# Reshaping a nanobody against a DNA gyrase inhibitory protein

The target was DNA gyrase inhibitory protein from Gammaproteobacteria.

Target sequence: MNYEIKQEEKRTVAGFHLVGPWEQTVKKGFEQLMMWVDSKNIVPKEWVAVYYDNPDETPAEKLRCDTVVTVPGYFTLPENSEGVILTEITGGQYAVAGSSCSR

Starting nanobody, numbered sequentially along the chain: QVQLVESGGGSVQAGGSLRLSCAASGNTDRIAIMGWFRQAPGKEREGVAALFKIAGITYYADSVKGRFTVSLDNAKNTVYLQMNSLKPEDTALYYCAAAVNGTARRFLEGGDADYWGQGTQVTVSA

All structures here were modelled, and every binding outcome is a prediction rather than a measurement.

1. The first variant made A32→L in the nanobody's CDR1, where alanine grazed the target's W47. Its predicted grip on the target was tighter than before, and it became the incumbent. Leucine still only brushed W47, but the pose shifted and the binder's I57 gained contact with target M34. The benefit may have come from that repositioning.

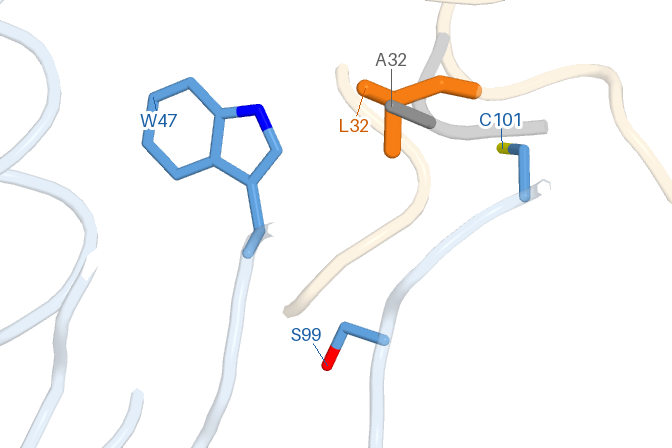
A32→L near target W47, S99 and C101, with the old side chain gray, the new one orange and the target's residues blue. Throughout, dashed lines are the polar contacts of just the one model drawn; the description keeps to bonds found in a majority of the models.

2. R30→K in CDR1, F52→L in CDR2 and R105→Y in CDR3 came together. R30 had no lasting contact, F52 lay against target M34 and W47, and R105 against target D38. Predicted binding after these substitutions was far weaker. The model could not place the binder reliably. Losing an aromatic ring or a positive charge beside D38 could each have hurt, but the effects were not separable.

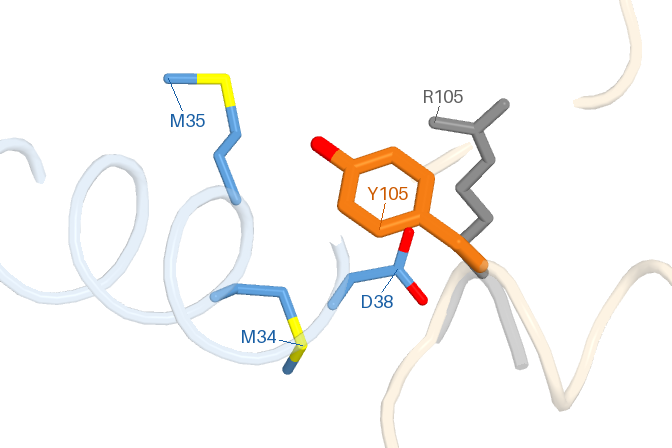
R105→Y beside target M34, M35 and D38.

3. N101→H changed a CDR3 asparagine that hydrogen-bonded to the backbone of target P44. Relative to the incumbent, it weakened the predicted association. The pose moved and histidine only skimmed P44, so the lost hydrogen bond was a plausible cause.

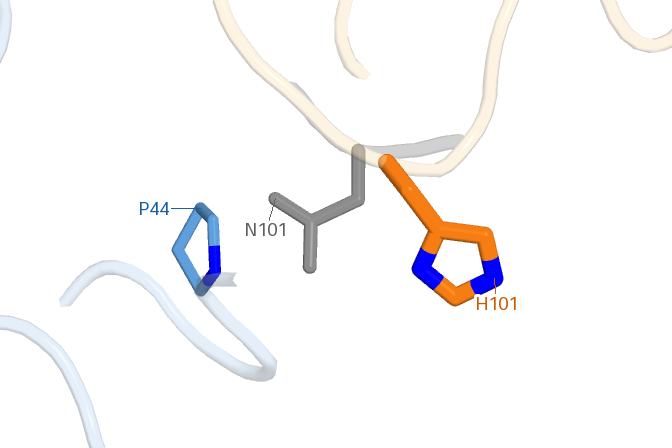
N101→H near target P44, with the old binder laid onto the new pose.

4. This variant combined I31→M, L32→F, A55→T and G102→W. I31 had no steady partner, L32 and G102 lightly touched target W47, and A55 rested on target K27. With these four, predicted binding weakened sharply, and no dependable pose emerged. Two large rings introduced near W47 may have crowded it, though no single substitution could be blamed.

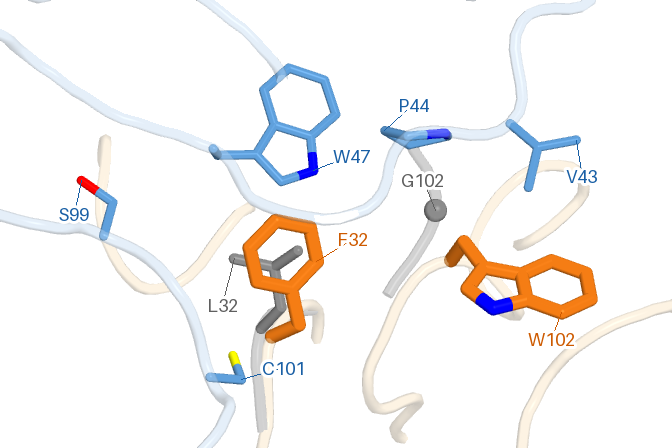
G102→W and L32→F near target V43, P44 and W47, with the variant laid onto the earlier pose.

5. F52→Y added a hydroxyl to the CDR2 ring that sat against target M34 and W47. The variant showed greatly reduced predicted binding and had no trustworthy pose. This greasy patch probably lacked either room or a hydrogen-bond partner for the hydroxyl.

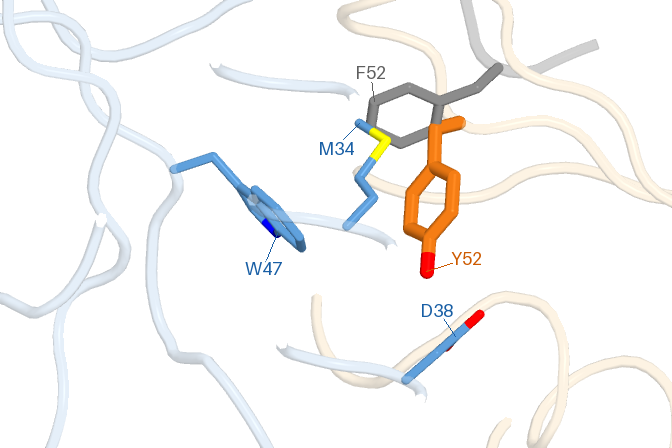
F52→Y among target M34, D38 and W47.

6. N101→K replaced the asparagine bonded to the target's P44 backbone. The predicted grip was much looser than before. Lysine kept no steady contact with the target. Besides giving up the hydrogen bond, it brought a positive charge near target K45, which may explain why it fared worse than histidine.

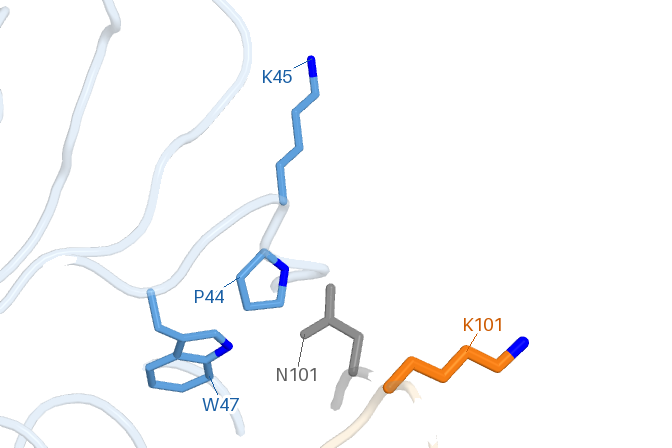
N101→K near target P44, K45 and W47.

7. Three CDR3 substitutions followed: N101→H, A104→L and D112→L. N101 held its bond to target P44, A104 grazed target M34, and D112 had no regular contact. Predicted binding was stronger, and all three were carried forward in a new incumbent. L104 now packed against M34, while H101 and L112 had no steady partners. Since histidine alone had hurt, the extra hydrophobic contact with methionine was an attractive explanation, but L104 was never tested separately.

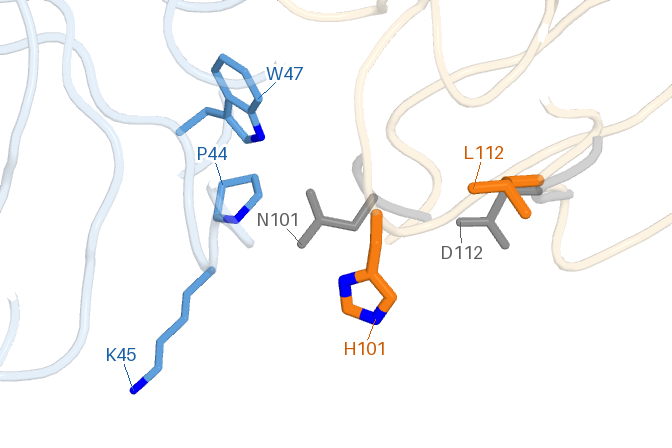
N101→H and D112→L, with target P44, K45 and W47.

8. T103→I altered a CDR3 threonine that touched target M34, V37, D38 and W47 and hydrogen-bonded to D38. Relative to the incumbent, it weakened the modelled association. Isoleucine lost the V37 contact and the hydrogen bond, and a new salt bridge from binder R105 to D38 did not compensate. Threonine probably suited this spot because its methyl group could meet hydrophobic neighbours while its hydroxyl served the aspartate.

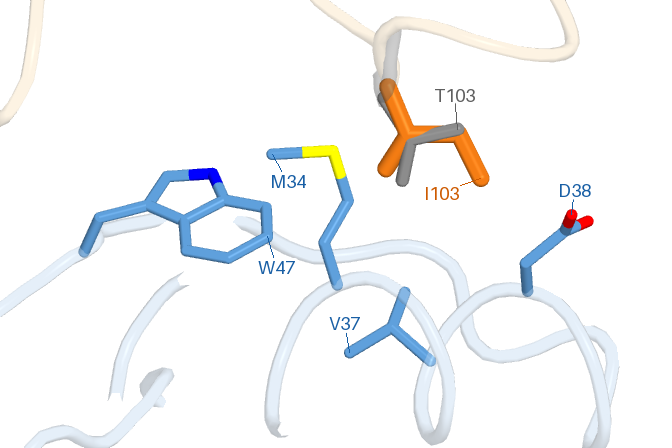
T103→I among target M34, V37, D38 and W47.

9. L32→A restored the original CDR1 residue, removing a leucine that by now packed against target W47. With this reversion, predicted binding fell steeply, and the pose became uncertain. In this incumbent, the leucine apparently helped seat the binder against the tryptophan.

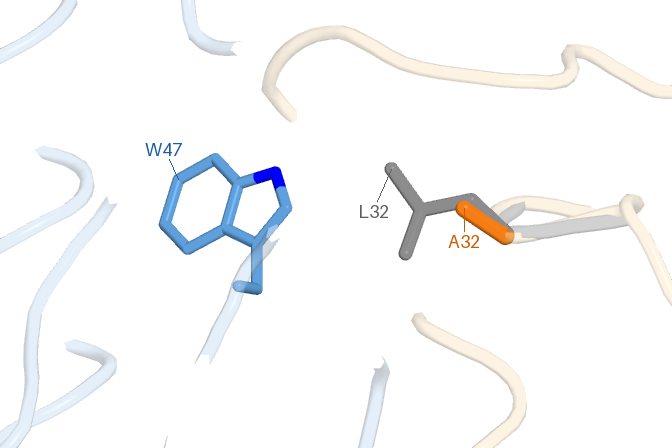
L32→A near target W47, with the variant laid onto the earlier pose.

10. G56→D put an acid at a CDR2 position that just reached target K27. The variant showed essentially unchanged predicted binding, so the incumbent stayed. Aspartate also only grazed K27 and formed no salt bridge, while binder A55 traded K27 for target F30. Having an opposite charge nearby seemed to offer little without a close pairing.

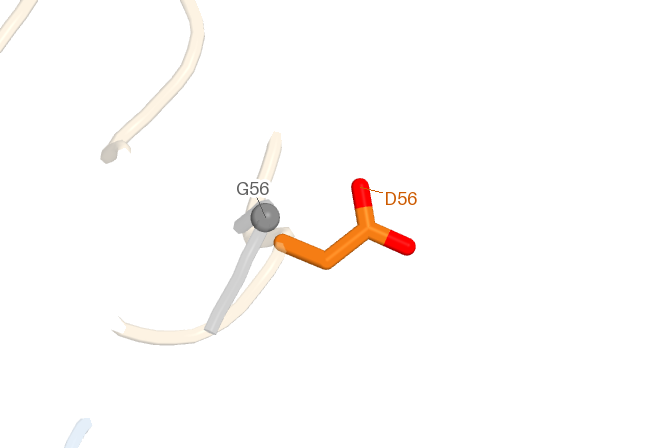
G56→D, with no target residue close enough to be drawn.

11. R30→S, G56→D and A99→I were tried together. The binder's R30 and A99, the latter in CDR3, had no steady contacts, and G56 brushed target K27. The predicted grip was about as tight as before, and the variant was not kept. S30 and I99 stayed off the target, and D56 remained marginal. Binder F52 gained target F30 while A55 lost K27, changes that may have offset each other.

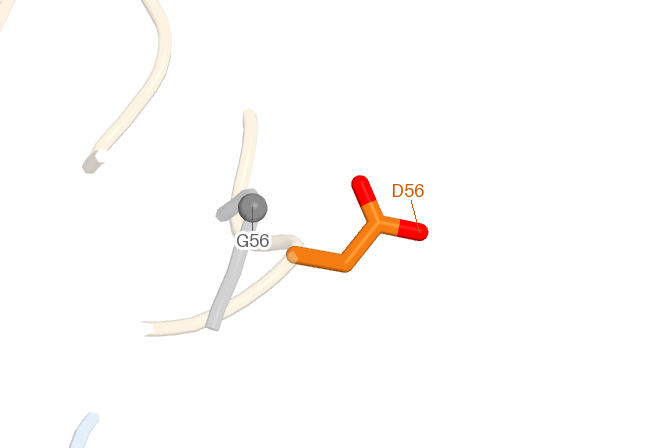
G56→D in this combination, with no target residue near enough to show.

12. Next came I54→T, T103→R and R106→L. I54, in CDR2, lay against target F30, W47, A97 and G98, and T103 touched target M34, V37 and W47 and bonded to D38. R106, in CDR3, formed a salt bridge with D38 and hydrogen bonds to the target backbone at V37 and I42. Predicted binding after these substitutions was far weaker, with no reliable pose. Leucine could make none of arginine's polar bonds, but the other two substitutions also disturbed well-connected residues, leaving the blame unassigned.

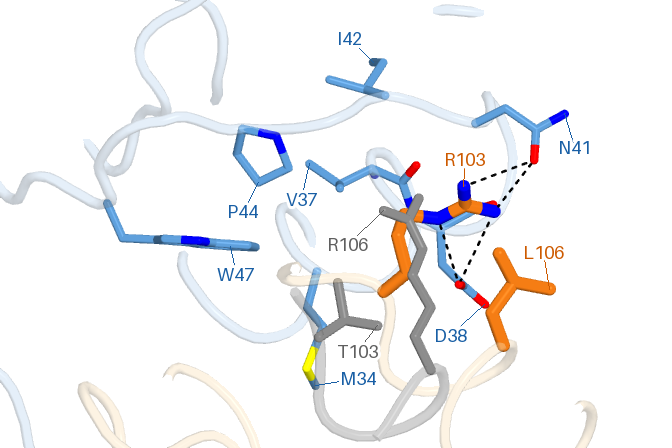
T103→R and R106→L near target V37, D38, I42 and W47.

13. This variant joined R30→S, L32→A, G56→D and A99→I. L32 packed against target W47, G56 grazed target K27, and the other two had no steady contacts. Relative to the incumbent, the set strengthened the predicted association, and all four were carried forward. A32 barely reached W47, D56 still only brushed K27, and S30 and I99 remained without partners. Elsewhere, binder F52 and A55 gained target F30, A55 left K27, and H101 hydrogen-bonded to the target's K45 backbone.

L32→A had been very costly alone, and the other three had been neutral together, so the effect of position 32 depended on its context. The smaller residue may have let the altered loops settle differently, though the contacts did not show how.

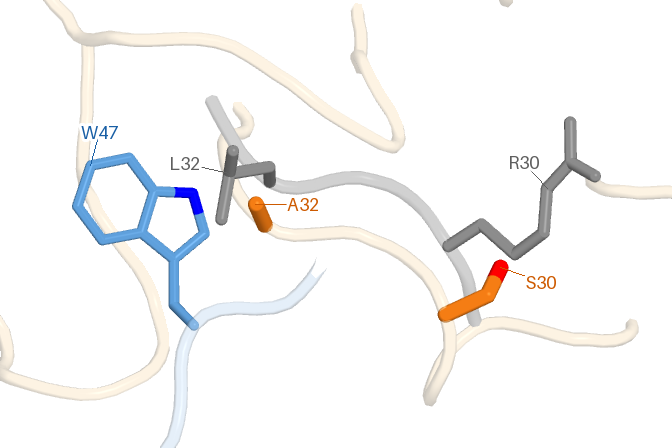
L32→A and R30→S, with target W47.

14. F52→T replaced the ring that now touched target F30, M34 and W47. With threonine, predicted binding weakened drastically, and the model found no convincing pose. A short polar side chain probably could not span those three hydrophobic residues. Together with the tyrosine result, this suggested a need for both bulk and a nonpolar tip.

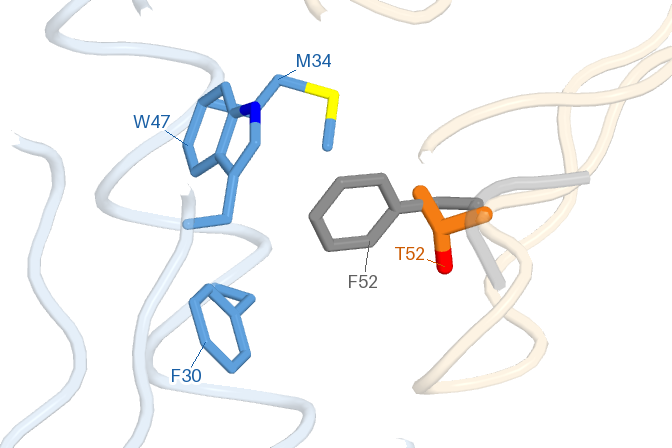
F52→T among target F30, M34 and W47, with the variant laid onto the earlier pose.

15. I54→L, D56→Y and I57→K all fell in CDR2. I54 touched target F30, D56 skimmed target K27, and I57 lay across target K27, F30 and E31. The variant showed much poorer predicted binding and could not be placed with confidence. Lysine might have paired with E31, but it also put charge near K27 and F30. Its effect could not be separated from the other two.

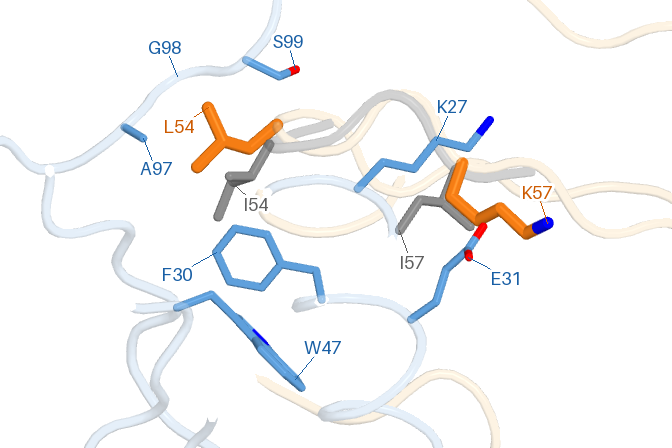
I54→L and I57→K near target K27, F30, E31 and W47, with the variant laid onto the earlier pose.

16. K53→P and I57→L in CDR2 were combined with G102→F in CDR3. K53 grazed target S100, I57 contacted target K27, F30 and E31, and G102 made a backbone hydrogen bond to target W47. The predicted grip was far looser, with no settled pose. Proline may have strained CDR2, or phenylalanine may have obstructed the close approach that glycine allowed.

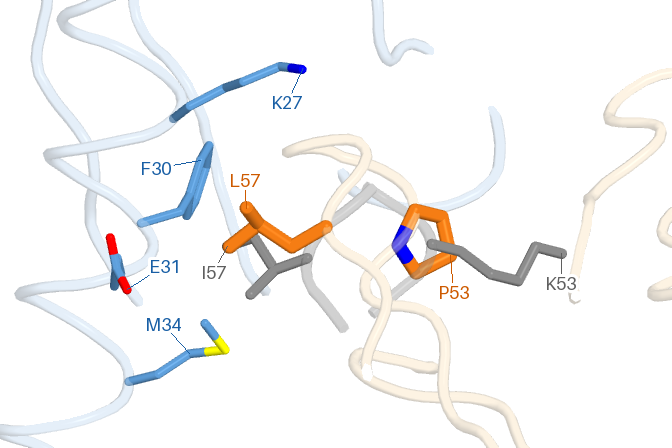
I57→L and K53→P, with target K27, F30, E31 and M34.

17. A55→S, I57→L and T103→Y came next. A55 rested on target F30, I57 on the same target helix, and T103 among target M34, V37 and W47, bonded to D38. Predicted binding was much weaker, and the pose was unreliable. Tyrosine retained a hydroxyl but on a far longer side chain, perhaps too large for this site. I57→L, shared with the previous variant, was also a suspect.

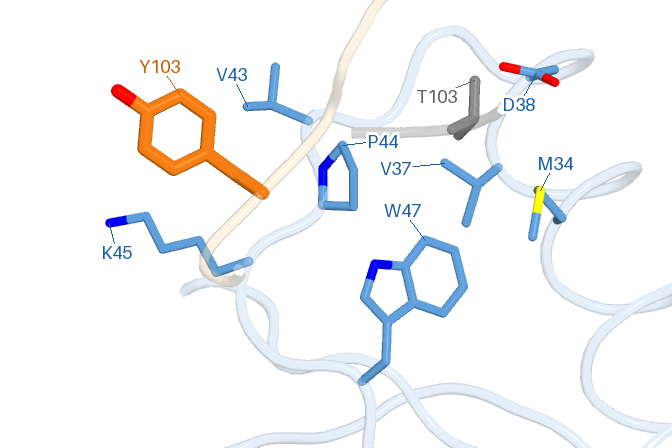
T103→Y near target M34, V37, D38 and W47, with the variant laid onto the earlier pose.

18. This variant carried K53→L, I54→V and H101→Q. K53 brushed target S100, I54 touched target F30, and H101 lay against target K45 and bonded to its backbone. Relative to the incumbent, the trio weakened the predicted association. In a shifted pose, L53 had no steady contact, V54 touched F30 and W47, and Q101 touched V43 and K45. The backbone hydrogen bonds from binder positions 101 and 102 both disappeared, which may have outweighed the added packing.

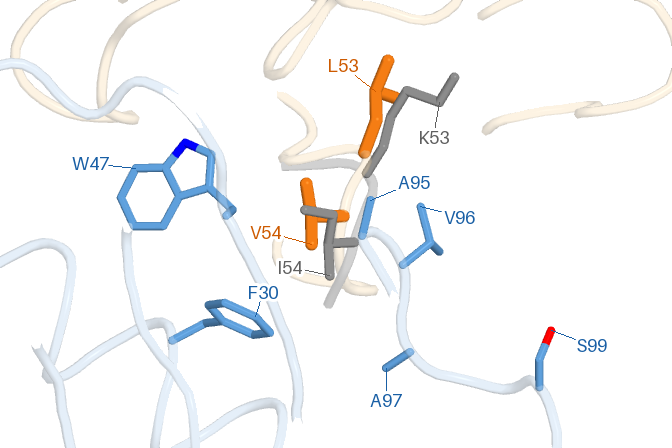
I54→V and K53→L near target F30, W47, A97 and S99.

19. I54→F enlarged a CDR2 side chain that rested against target F30. With phenylalanine, predicted binding weakened greatly, and no credible pose remained. Although two aromatic rings can pack well, this one probably did not fit the space that isoleucine occupied.

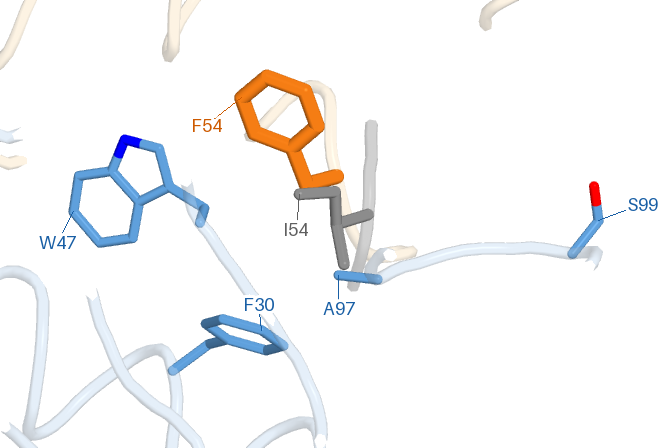
I54→F near target F30, W47, A97 and S99.

The best design overall was variant 13, predicted to bind far better than the start and modelled with a confident interface. It carried R30→S, G56→D, A99→I, N101→H, A104→L and D112→L, with position 32 back at alanine.

Final sequence: QVQLVESGGGSVQAGGSLRLSCAASGNTDSIAIMGWFRQAPGKEREGVAALFKIADITYYADSVKGRFTVSLDNAKNTVYLQMNSLKPEDTALYYCAAIVHGTLRRFLEGGLADYWGQGTQVTVSA

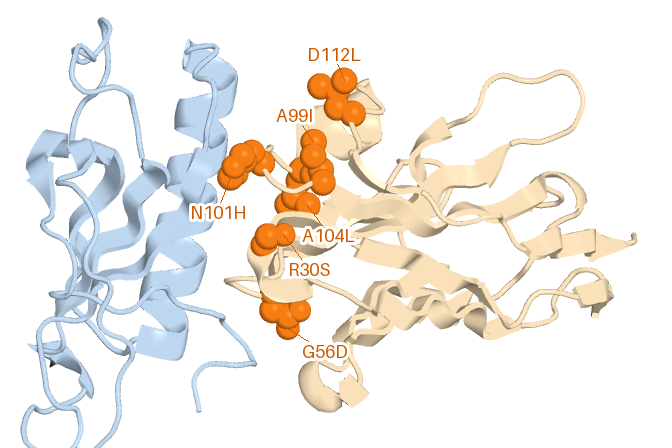
The final complex, with the target pale blue, the binder pale orange and the side chains that differ from the start as orange spheres.

The predictions favored a binder that covered the target's F30, M34 and W47 with well-fitted hydrophobic side chains. In CDR2, that meant phenylalanine at 52, isoleucine at 54 and alanine at 55, with isoleucine at 57 lying along the target helix. In CDR3, leucine at 104 added contact with M34. The evidence was most direct for binder F52 and I54, where single substitutions were very costly.

The favored polar contacts came from CDR3. Binder T103 and R106 engaged target D38, and R106 also bonded to the target backbone at V37 and I42. H101 bonded to the K45 backbone, and the backbone of G102 to W47. Of these residues, R106 and G102 were changed only in combinations, so their individual importance was inferred.

The predictions argued against tyrosine or threonine at binder position 52, phenylalanine at 54, lysine at 101 and the loss of threonine at 103, and more tentatively against bulk at 102. Positions 32 and 101 had no fixed answer: alanine and histidine each lowered predicted binding when introduced alone, yet both belonged to the best design.